User: The target is a peptidylprolyl isomerase: MIQVCKLLYHDRIKSNWFNIINYTKKSFHFKSCEFKDFKTTNNIASSKKKTLEGGVIIQDLKVGIGAMAKNGKQVSVYYTGYLKGSNKIFDSITQSNGFQFKLGRGEVIKGWDVGVVGMKVGGKRIITCPPDSAYGSKGSPPNIPPNSTLIFDIEMIGIK

The starting nanobody, numbered sequentially, is: EVKLVESGGGLVQPGGSLRLSCAASGSISNFLRMGWYRQTPGKQRDLVADIGRGGLTNYGDSVKGRFTISRDNTKNTVYLQMNSLKPEDTAVYYCYGHTFAGKEYWGQGTQVTVSS

Computed backbone of the complex, before any changes:
Amino acid sequence: MIQVCKLLYHDRIKSNWFNIINYTKKSFHFKSCEFKDFKTTNNIASSKKKTLEGGVIIQDLKVGIGAMAKNGKQVSVYYTGYLKGSNKIFDSITQSNGFQFKLGRGEVIKGWDVGVVGMKVGGKRIITCPPDSAYGSKGSPPNIPPNSTLIFDIEMIGIK
Amino acid sequence: EVKLVESGGGLVQPGGSLRLSCAASGSISNFLRMGWYRQTPGKQRDLVADIGRGGLTNYGDSVKGRFTISRDNTKNTVYLQMNSLKPEDTAVYYCYGHTFAGKEYWGQGTQVTVSS
């Protein structure tokens, strides 16, 4: 009955999400009204994993609204990148204008050029990038060792 | 083409300070990480410090607490503030950058000499 671990989470996300208040508030309030196991609720909300070109795995946690990210579009994202296994964060941008790039043009690792396609603004996706779709046998020292599989939490915040 | 240009090296007394700068010239590049390695004669390059676009830093063990790395994305410039310098810090300091696409760029190096 109480609850809500989600109250603090709701406060942290609401700051820049004014235009989706009804949609987002209903989601947060539903979680705040439940005393059930938080893991069970999150598992129900998780989408099915899908394997793409290059062994890239995507899992949509939230589907966005509006235009779809396609090759050639300029996109803006928030992201946090982790090493699989250790779960150490090697980079993160989750505020302001985020990180901008042109999708499908080799400005980022292959795993992103493949895995970001199809996202819509407000969408949240986990992208798992095997080494061949990331930094390969060279890695990106010191934070990304050779032959690392990378996991990204990505939120689409703009598509032009 | 992107070039990395170091400045700020030189001769300094033990206990002194220097500030290195490294600017990316040419077209804007999407560097995931920028930073500094150093090399003494006969040895391999060692990480001094680096910083991600989101501000996450790494420091070599021998420089923690004495050196501070910072990054100005609007100028495509990374800075290394070196305080409490020791003779062991004498080396050629190389700027490097690693892009989101996996490309690496290295500067030509700048000499830092800490003379007792």

Advisor: All structures and binding effects here are predictions, not measurements.

User: Is the binder's F100→E variant predicted to bind less well than the starting baseline?

Advisor: Yes, far weaker binding is predicted. F100, in CDR3, rests against target Y79, F99 and V108, while its backbone hydrogen-bonds to target I109 and Y135. Glutamate leaves no reliable pose, plausibly because a charge suits this largely hydrophobic pocket poorly.

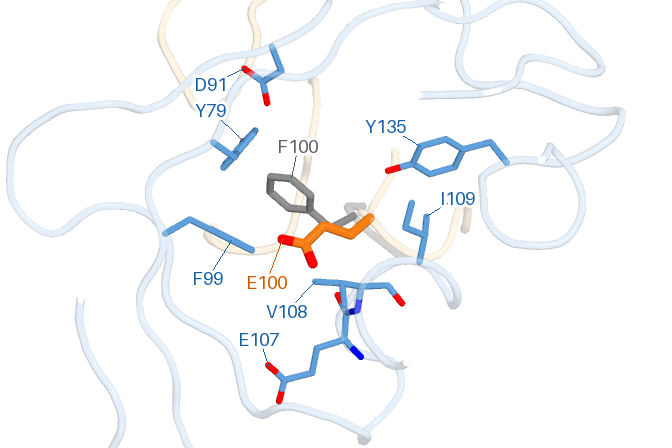
F100→E overlaid on the earlier pose, with the old side chain gray, the new orange, and target residues including Y79, F99 and V108 blue. In every panel, a dashed line is a polar contact in that particular model; the description keeps to bonds found in a majority of the models.

User: I'm tempted to drop F100→I. Would that mean missing a better binder?

Advisor: No, drop it; predicted binding declines sharply. Isoleucine is hydrophobic, yet this candidate cannot be placed with confidence either, suggesting that the ring's size and shape matter.

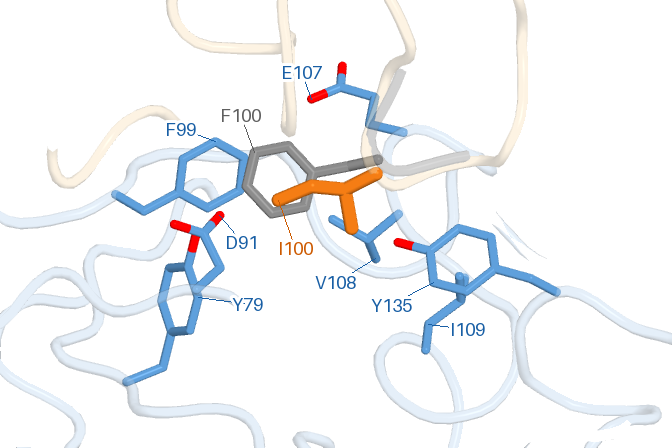
F100→I beside target Y79, F99 and V108.

User: Good or bad for binding: H98→L with A101→R?

Advisor: Very bad, by prediction. In CDR3, H98 touches target Y135 and hydrogen-bonds to S140, while A101 meets target E107 and V108. The candidate's pose is uncertain, and neither swap can be blamed alone.

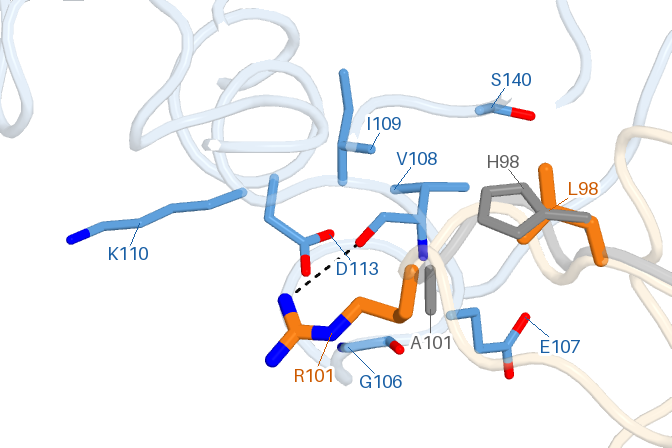
H98→L and A101→R with target E107, V108 and S140.

User: Does Y96→S with T99→I make this a better binder?

Advisor: No, a much worse one is predicted, with no dependable pose. These CDR3 residues originally just graze target P141 and Y135, respectively, so their contacts don't explain the drop.

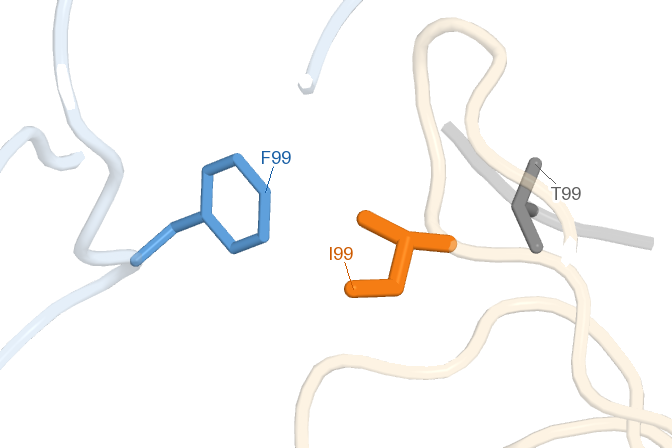
T99→I with target F99.

User: Is L32→F with G102→Q likely to harm binding?

Advisor: Yes, severe harm is expected. L32 in CDR1 lies against target D91 and Y135, and G102 in CDR3 brushes that tyrosine. Both swaps add bulk, so crowding is possible, but there is no trustworthy pose to check.

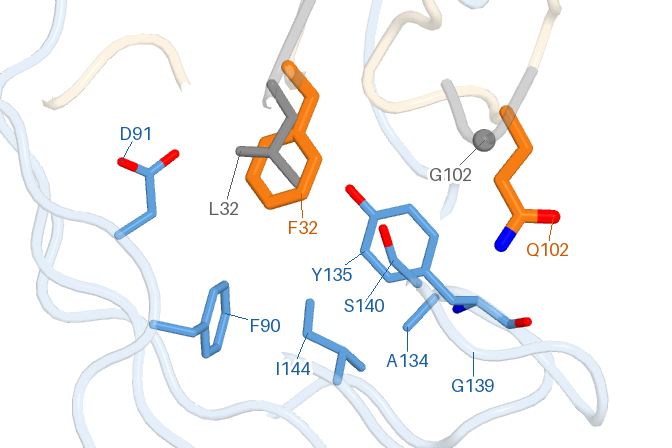
L32→F and G102→Q with target D91 and Y135.

User: Does the candidate with L32→R and H98→Q retain less predicted affinity than the baseline?

Advisor: No, it is predicted to hold more, and becomes the baseline. Where leucine only packed, R32 forms a salt bridge with target D91 and hydrogen bonds to Y135 and S140. Binder Q98 keeps the bond to target S140 but stops touching Y135, and binder R53 loses target I93. The added polar pairing probably helps, though neither swap is isolated.

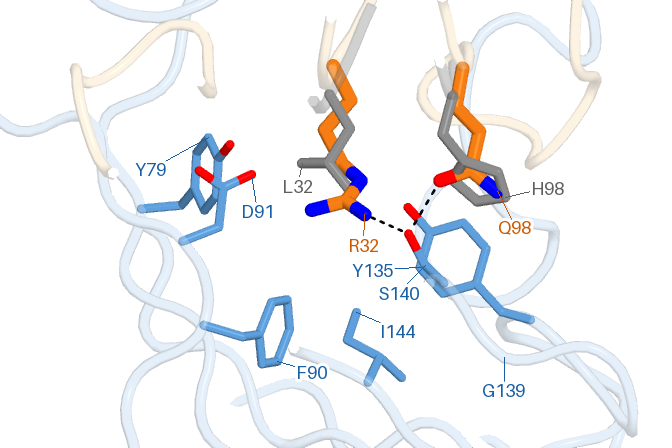
L32→R and H98→Q with target D91, Y135 and S140.

User: Is weaker binding expected from R32→H with N58→G?

Advisor: Yes, far weaker binding is expected. H32 still bonds to target Y135 but loses D91 and S140. In CDR2, removing N58's side chain costs packing against target P142 and a hydrogen bond to N143, although binder D50 picks up the proline contact. Either swap could be responsible.

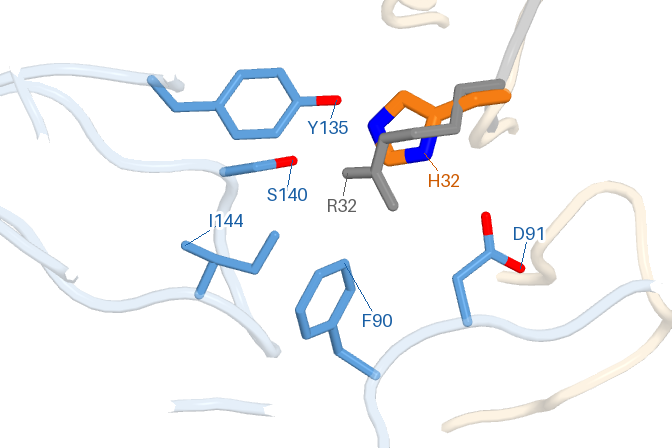
R32→H with target D91, Y135 and S140.

User: Would dropping L56→E mean missing a better binder?

Advisor: No, computed binding falls steeply. L56 in CDR2 leans on target F90, whereas glutamate finds no lasting partner. Binder R32 also loses its salt bridge to target D91 and bond to Y135, and framework L47 leaves target P142. New contacts from binder R32 and R33 apparently cannot compensate, suggesting that the leucine steadies this region.

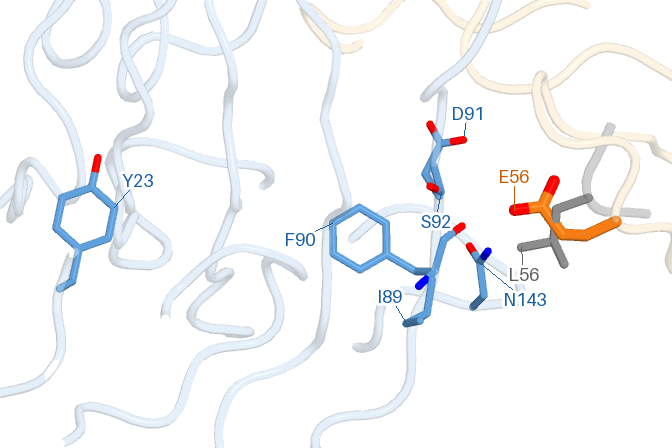
L56→E with target F90 and D91.

User: Good or bad for binding: F100→Y?

Advisor: Good, the prediction says, and it joins the baseline. Tyrosine preserves the ring packing and backbone bonds while adding a hydrogen bond to target Y79, the likely source of the gain. Meanwhile, binder R53 regains target I93, and binder R32 stops packing against target Y135.

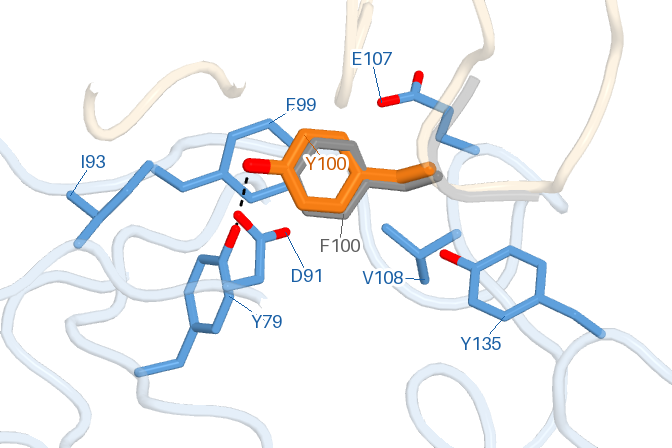
F100→Y with target Y79, F99 and V108.

User: Does Y100→V make it a better binder?

Advisor: No, a far worse one is predicted, without a credible pose. Valine presumably cannot fill the space among target Y79, F99 and V108, and it has no hydroxyl to offer.

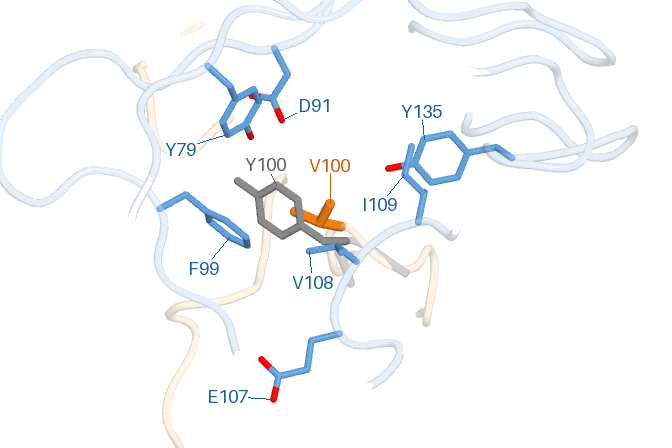
Y100→V with target Y79, F99 and V108.

User: Is G52→L likely to be harmful?

Advisor: No, it is predicted to be beneficial, and is carried forward. This CDR2 glycine has no consistent contact, whereas leucine reaches target D91, probably filling empty space beside it.

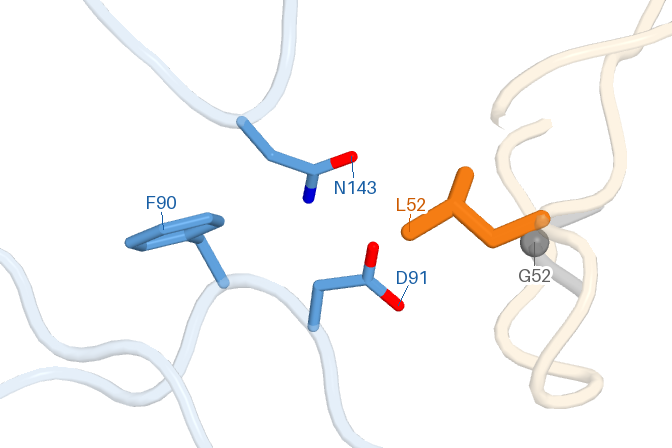
G52→L with target F90, D91 and N143.

User: Does the G102→L candidate retain less computed affinity than this baseline?

Advisor: Yes, its modelled affinity is lower. Glycine only skims target Y135, while leucine presses against both I109 and Y135. Binder R33 and A101 gain contacts too, but Y100 loses its backbone bond to target Y135. The bulk may strain CDR3 despite the extra contact.

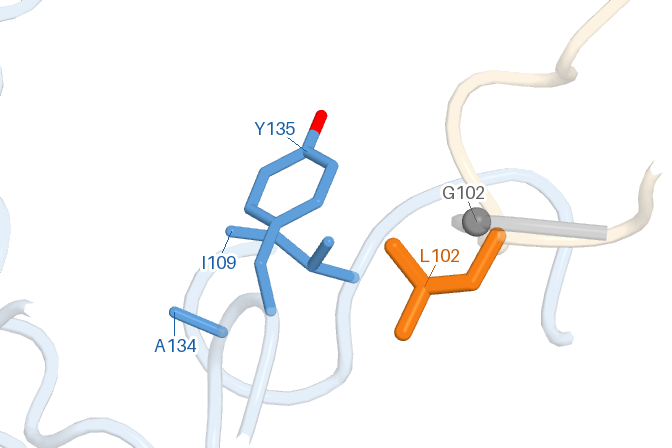
G102→L with target I109, A134 and Y135.

User: Is the Y100→E candidate expected to bind less well?

Advisor: Yes, much weaker binding is predicted. Glutamate still hydrogen-bonds to target Y79 and touches F99 and V108, but loses the backbone bond to I109. It also puts negative charge near target D91, whose salt bridge with binder R32 disappears. Repulsion probably compounds the loss of the ring.

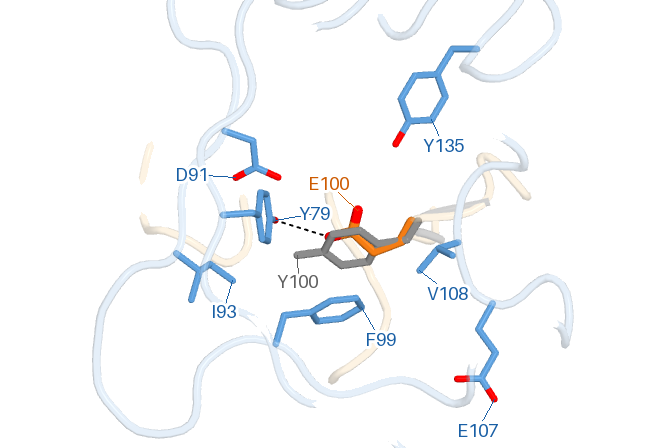
Y100→E with target Y79, D91 and F99.

User: I'm tempted to drop G102→S. Would I miss a better binder?

Advisor: No, predicted binding is about the same, so glycine stays. Serine sits more fully against target Y135. Binder R53 and A101 gain contacts with target G98 and E107, while binder N30 loses target F99. Y100's backbone bond to target Y135 goes here too, so that loss alone is unlikely to explain leucine's result.

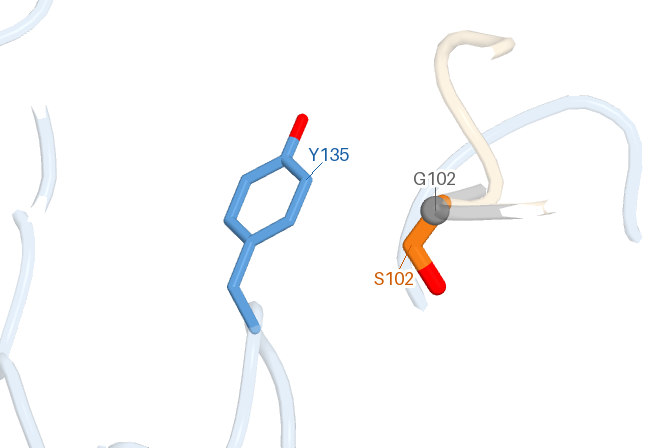
G102→S with target Y135.

User: Good or bad for binding: Y100→N?

Advisor: Very bad, as computed. Asparagine still touches target F99 and V108 but loses Y79 and the backbone bond to I109. Binder N30's contact with target F99 and binder R32's salt bridge also vanish. Since asparagine is neutral, losing the ring seems costly even without repulsion.

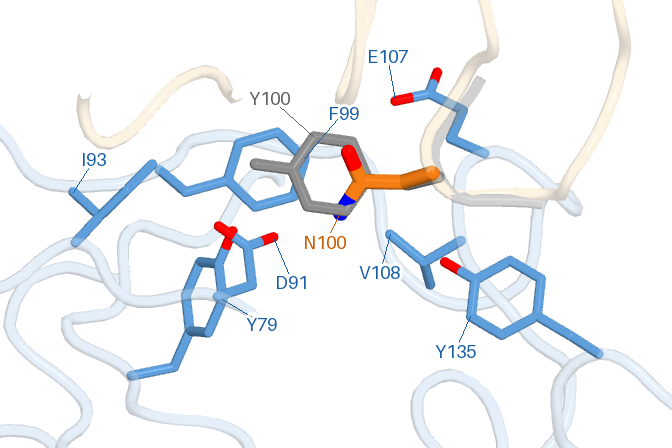
Y100→N with target Y79, F99 and V108.

User: Does R33→F together with Y100→N make a better binder?

Advisor: No, one predicted to be far worse than the baseline, with no reliable pose. R33 in CDR1 hydrogen-bonds to the backbone of target P141, which phenylalanine's side chain cannot do. Y100→N is already damaging alone, so the share due to R33→F is unclear.

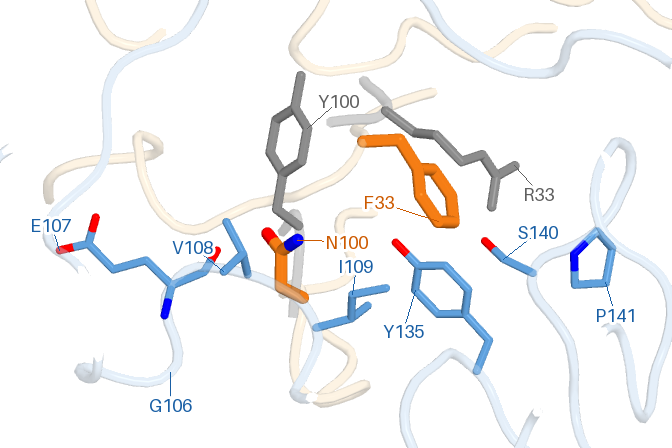
R33→F and Y100→N with target V108, Y135 and P141.

User: Which design comes out best?

Advisor: The one carrying L32→R, G52→L, H98→Q and F100→Y, predicted to bind far better than the start: EVKLVESGGGLVQPGGSLRLSCAASGSISNFRRMGWYRQTPGKQRDLVADILRGGLTNYGDSVKGRFTISRDNTKNTVYLQMNSLKPEDTAVYYCYGQTYAGKEYWGQGTQVTVSS

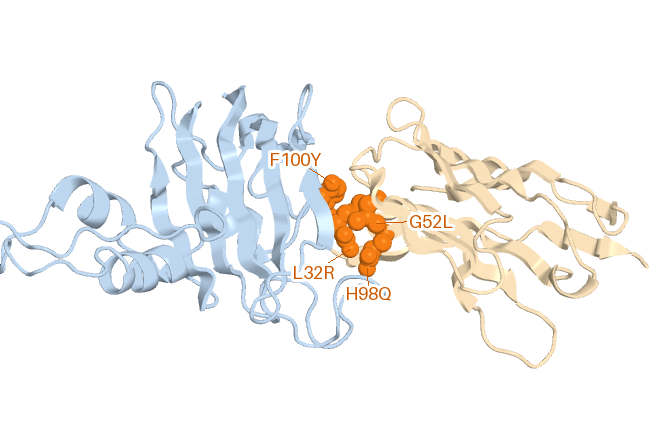
The final complex, with the target pale blue, the binder pale orange and the changed side chains as orange spheres.

User: What does this target want from a binder?

Advisor: The predictions favor an aromatic ring at binder position 100 against target Y79, F99 and V108, preferably tyrosine, which also hydrogen-bonds to Y79. They favor binder R32 and Q98 as a pair, offering positive charge to target D91 and hydrogen bonds to Y135 and S140. Leucines suit binder positions 52 and 56, beside target D91 and F90. Binder R33, L47 and N58 hold the target's P141–N143 loop, though none is changed alone.

They disfavor nonaromatic replacements at binder position 100, negative charge at 56 or 100, and a bulky leucine at 102, where glycine or serine suffices.